Mutating a minibinder against an SGNH hydrolase-type esterase domain

The target is the SGNH hydrolase-type esterase domain-containing protein from Paraburkholderia phenoliruptrix.

Target sequence: MQSYFWDRTLAAILVGMTPMLHTTAEAHTAHYLERVKSFEMDKGIYDVAMVGDSLTEGGKWALLFPRVTIANRGISGDTIDGVLHRTETIRSTGAKQIFLMIGVNDVLSGGLSAADIIPSYELMIDSLRATGAQVFVESTLYTDYAGRERVNAQIAVLNHVLADFCRARNVVFIDVNSVLSVGERLREDVTVDHLHLNALGYSLWAAKIRPLLATTDP

Starting binder sequence: GREFTEEDIEILEDFAKLLVKYYKKWLANDGEDFEIDDDDFDDEKLDRVADIFSDPEDQELAAKIVKYMKAGEFKKMFKYMIDEVGPDFLLFFA

Every structure and every change in binding described here comes from a computer model's assessment of the interface, not from an experiment.

Q: What happens when the binder's first helix receives E13M and K17H?

A: Predicted affinity is essentially unchanged. Neither this design nor the starting one has a reliable placement on the target, so there are no contacts to compare. The start remains the baseline.

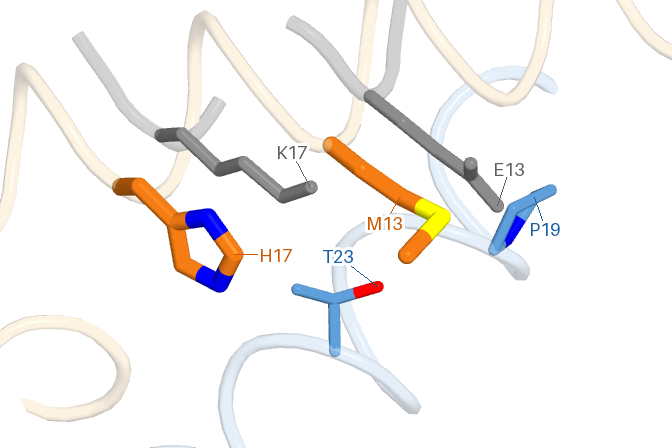
E13M and K17H near target Pro19 and Thr23, with old side chains in gray, new ones in orange and target residues in blue. Dashes in these pictures mark polar contacts in a single prediction; only those that persist from model to model count as bonds in the text.

Q: How does the binder respond to K17S in that helix plus G31V in a loop?

A: Predicted affinity falls. The binding mode stays uncertain, so contacts cannot explain the decline, and neither mutation can be singled out.

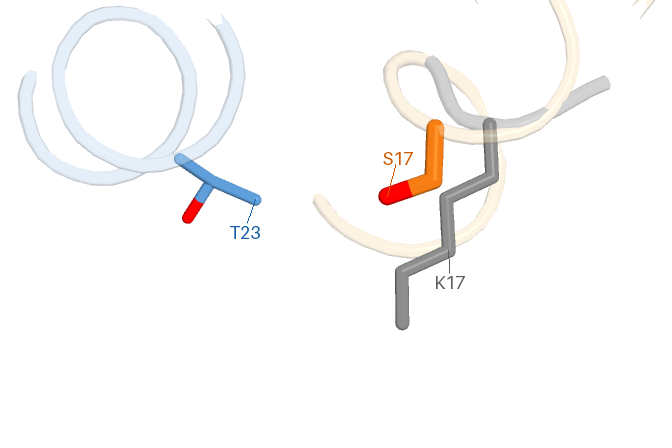
K17S with target Thr23.

Q: What do D30S, in the same loop, and E57R, in the third helix, do together?

A: Predicted binding is weaker. Both remove negative charge, but without a dependable model of the complex, the cause is unknown.

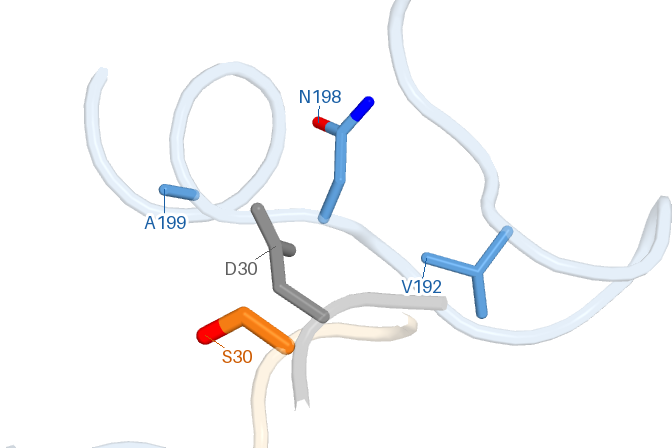
D30S with target Val192, Asn198 and Ala199.

Q: What is the effect of Y23R in the first helix?

A: Predicted affinity decreases. An aromatic ring gives way to a flexible, positive side chain, though neither can be assigned trustworthy contacts at this stage.

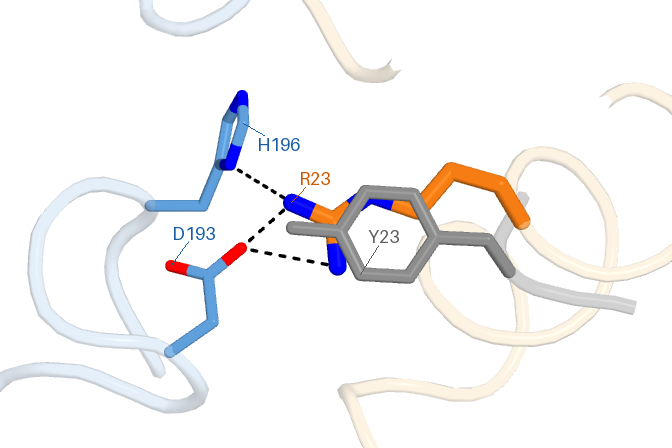
Y23R with target Asp193 and His196.

Q: What about K17R, also in the first helix?

A: Predicted affinity stays about level. The mutation preserves the positive charge, and binder Arg17 finds no consistent partner on the target. The baseline is still the starting sequence.

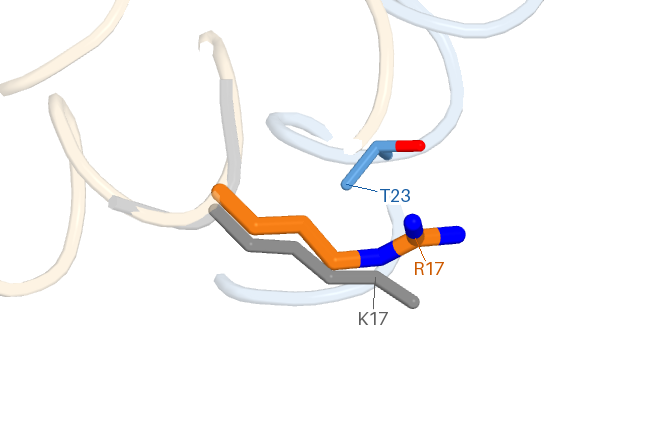
K17R with target Thr23.

Q: What does D30W do in the loop after the first helix?

A: Predicted affinity rises sharply. Where binder Asp30 had no defined place on the target, Trp30 hydrogen-bonds to the backbone of target Gly58 and nestles against Lys60, Leu64, Asn198, Ala199 and Tyr202.

Tryptophan combines a broad nonpolar surface with a ring NH that can donate a hydrogen bond. That seems well suited to a site with hydrophobic side chains beside an available backbone group, and it probably anchors the binder. This design becomes the baseline.

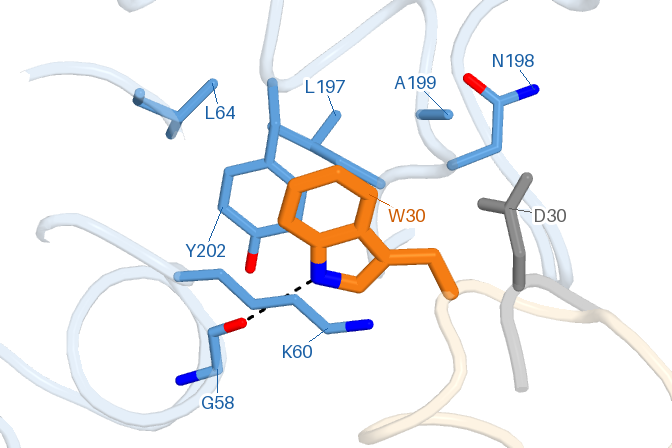
D30W with target Gly58, Lys60, Leu64, Asn198, Ala199 and Tyr202.

Q: What follows from W30G in that loop together with L91A in the fifth helix?

A: Predicted affinity drops steeply. Binder Trp30 had occupied the site by target Gly58, and binder Leu91 had rested on target Tyr145. With both cut back, the binder no longer docks in a reliable way. Losing the tryptophan is the likely main cause, given the effect of adding it, but L91A may contribute.

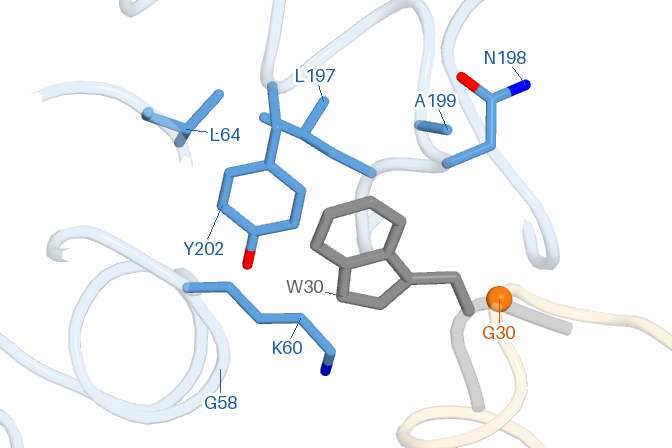
W30G with target Gly58, Lys60, Leu64 and Tyr202.

Q: How does W30Q fare when paired with E84N in the fourth helix?

A: The pair is predicted to destabilize the complex. Binder Gln30 keeps the hydrogen bond to target Gly58 and still touches Asn198 and Tyr202, but not Lys60, Leu64 or Ala199. Binder position 84 has no lasting contact before or after.

Elsewhere, the binder's Ala28 backbone gains a hydrogen bond to target Lys60, binder Phe53 meets target Thr9, and binder Phe92 trades target Leu21 for Val15. The result suggests that the hydrogen bond at position 30 cannot substitute for the ring's bulk, although E84N is not tested separately.

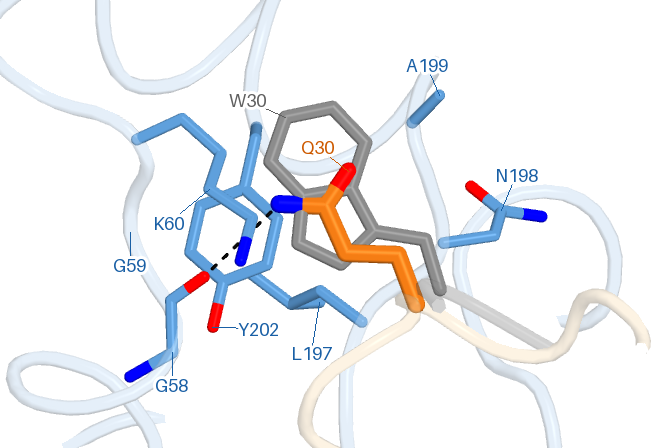
W30Q with target Gly58, Lys60, Asn198 and Tyr202.

Q: What does A94E do at the binder's C-terminus?

A: Predicted binding is weaker. Binder Ala94 had a backbone-to-backbone hydrogen bond with target Gly77, whereas Glu94 bonds to target His196. The binder also moves, bringing its Asp58 against target Arg8 and separating its Phe92 from target Leu21. Accommodating the charged side chain may cost more than the new bond returns. The D30W design remains the baseline.

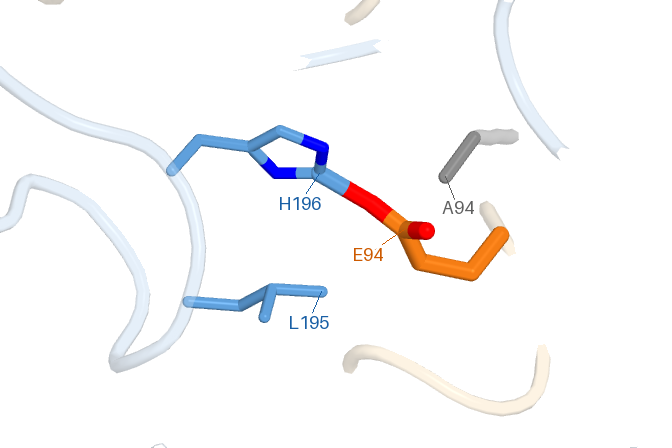
A94E with target Leu195 and His196.

Q: What comes of combining K24R and L27S in the first helix?

A: Predicted affinity increases. Binder Lys24 had no regular partner, while Arg24 hydrogen-bonds to target His31 and lies against both it and Ser76. Binder Ser27 touches target His196, as Leu27 did. The binder repositions, so that its Phe4 reaches target Met17 and its Glu13 and Lys17 reach target Thr23.

Arginine's flat, hydrogen-bonding tip plausibly suits this polar patch, and the smaller serine may let the helix settle differently. The credit cannot be divided between them. Both mutations join D30W in the new baseline.

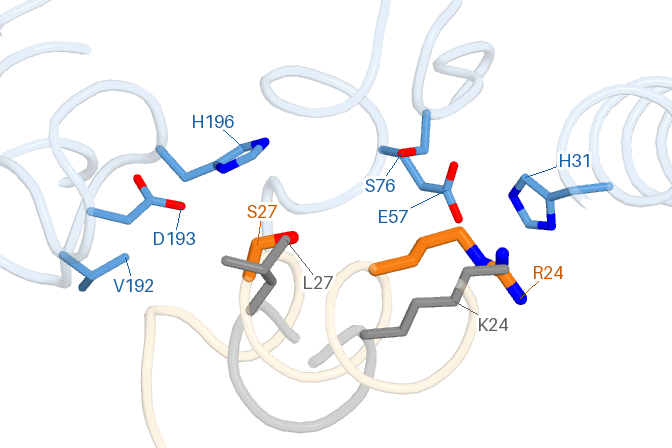
K24R and L27S with target His31, Ser76 and His196.

Q: How does L90Y in the fifth helix affect the complex?

A: It is predicted to destabilize the complex. Binder Leu90 only grazed target Asp193, while Tyr90 presses against target Leu108 and Tyr145. However, binder Leu91 loses those same partners, and binder Pro87 leaves target His194. The larger ring appears to displace neighbors that already served this surface.

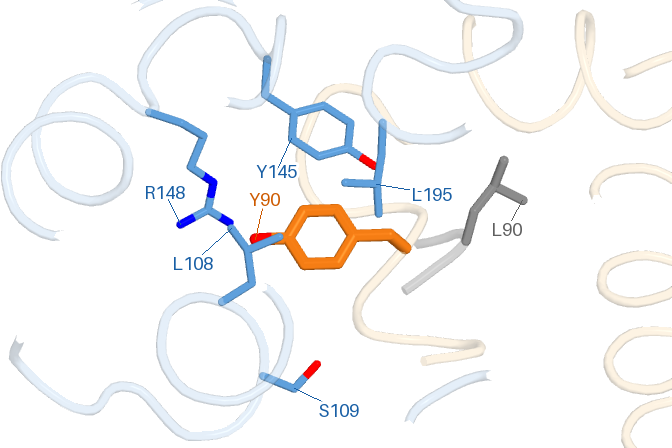
L90Y with target Leu108 and Tyr145, the old binder overlaid on the new pose.

Q: What is the result of F89H in the same helix?

A: Predicted affinity falls. Binder Phe89 sat against target Leu10, Ala11 and Leu14, but His89 just brushes Leu14. The hydrogen bonds from binder Arg24 to target His31 and from the binder's Ala94 backbone to target His28 also disappear. A smaller, more polar ring is probably a poor match for this greasy stretch of target helix.

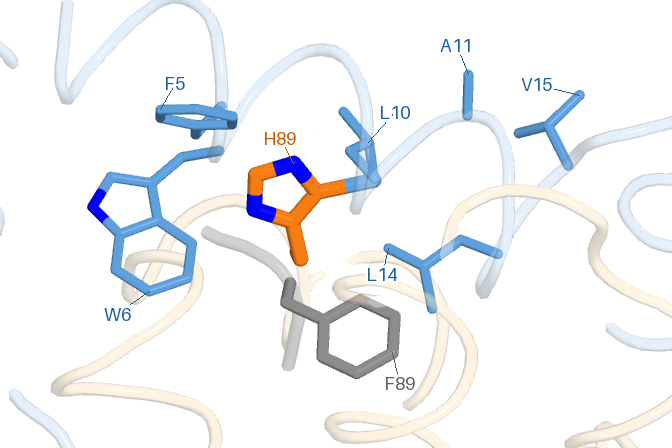
F89H with target Leu10, Ala11 and Leu14.

Q: What happens with W26F in the first helix?

A: Predicted affinity decreases. Binder Trp26 covered target Val192 and Asp193, and Phe26 retains only Val192. Both residues are aromatic, so the reach of tryptophan's larger ring system seems to matter along this target loop.

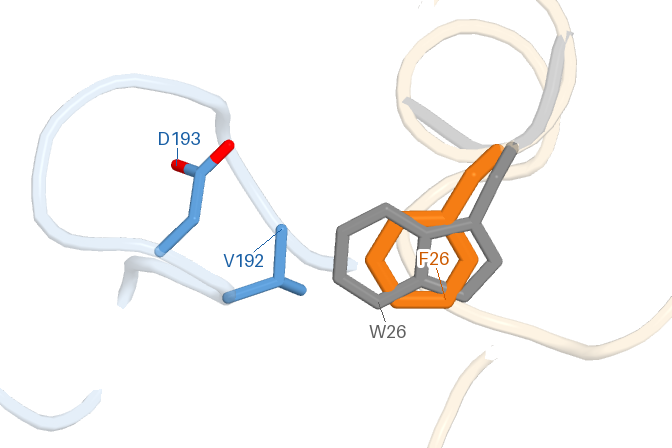
W26F with target Val192 and Asp193.

Q: What does A94S do at the C-terminus?

A: Predicted binding is about as strong as before. In the current baseline, binder Ala94 hydrogen-bonds through its backbone to target His28. Serine keeps that bond, and its hydroxyl adds no contact. The baseline retains alanine.

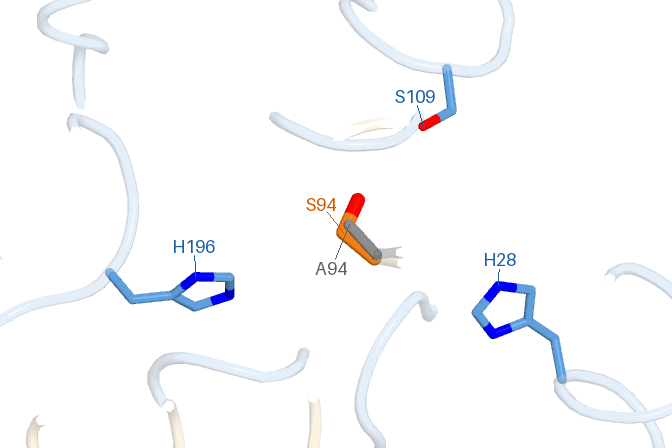
A94S with target His28, Ser109 and His196.

Q: What is the effect of D58E in the third helix with D88G in the fifth?

A: Predicted binding is weaker. Binder Asp58 hydrogen-bonded to the backbone and side chain of target Thr9 and lay against Thr9 and Leu10. The longer Glu58 touches target Ala12 instead. Binder Asp88 formed a salt bridge with target Arg148, whereas Gly88 only skims target Trp6. Binder Asn29 also loses its hydrogen bond to target Lys60.

Glutamate may overshoot a site that fits aspartate, while glycine removes a charge pair and tends to loosen helices. Either mutation could account for the decline.

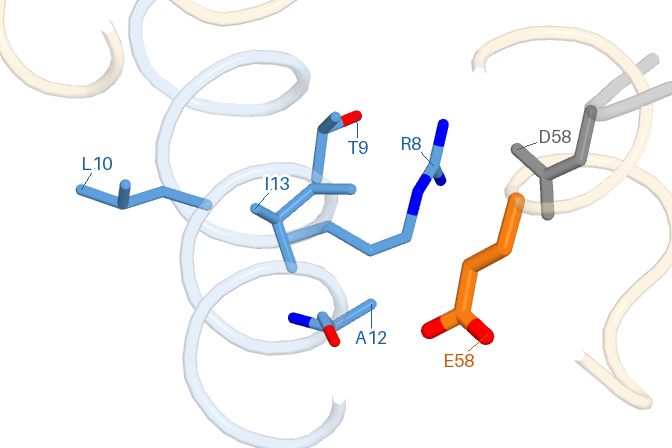
D58E with target Thr9, Leu10 and Ala12.

Q: How does the C-terminus respond to A94L?

A: Predicted affinity hardly moves. Binder Leu94 keeps alanine's backbone bond to target His28 and adds contact with target Leu195, without a clear benefit. This position seems to work mainly through its backbone, accepting the uncharged side chains tried, though not glutamate on the earlier baseline.

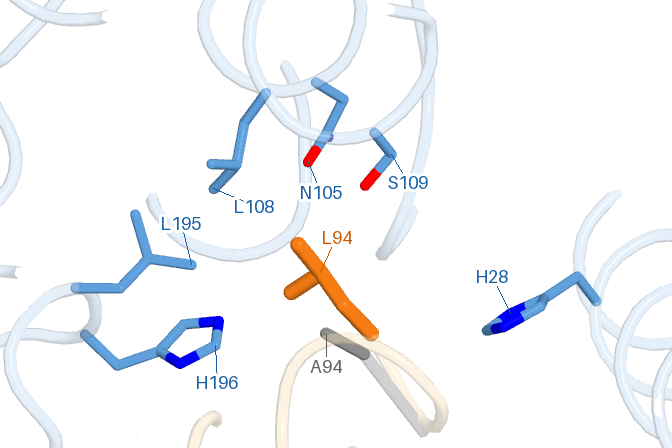
A94L with target His28 and Leu195.

The best design overall carries K24R, L27S and D30W. Its modelled interface is confident, and its predicted binding is far stronger than that of the start.

Final binder sequence: GREFTEEDIEILEDFAKLLVKYYRKWSANWGEDFEIDDDDFDDEKLDRVADIFSDPEDQELAAKIVKYMKAGEFKKMFKYMIDEVGPDFLLFFA

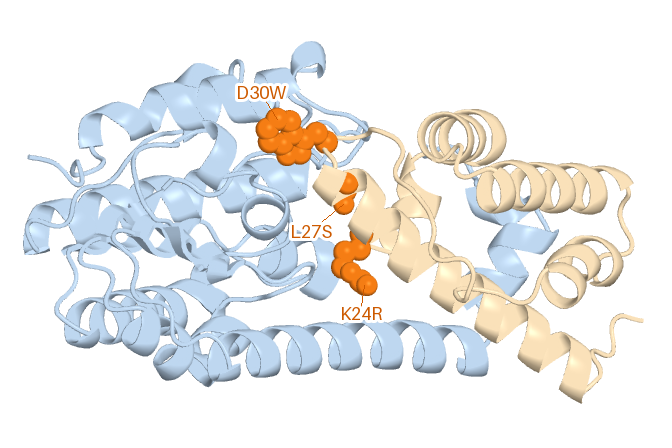
The final complex, with the target in pale blue, the binder in pale orange and the side chains that differ from the start as orange spheres.

For this target, the predictions most clearly favor tryptophan at binder position 30, bonding to the target's Gly58 backbone and covering the surface around Leu64 and Tyr202. In the binder's first helix, they favor Trp26 against target Val192 and Asp193, and Arg24 at target His31 paired with a small Ser27 beside target His196. Binder Tyr23 also hydrogen-bonds to target Asp193 in the final model.

The target's hydrophobic N-terminal region is matched by nonpolar binder side chains, notably Phe89 at target Leu10, Ala11 and Leu14. Binder Phe53, Leu61, Phe92 and Phe93 extend this coverage, though they were never mutated, and binder Leu91 serves target Leu108 and Tyr145. Acidic binder residues supply polar links, with Asp58 at target Thr9, Glu57 at target Arg8 and Asp88 at target Arg148, although their individual contributions are untested.

The predictions argue against shrinking the binder's rings at positions 26 and 30, putting a polar ring at 89, crowding position 90 with tyrosine, or placing glutamate at 94. They favor new contacts that preserve the ones already in place.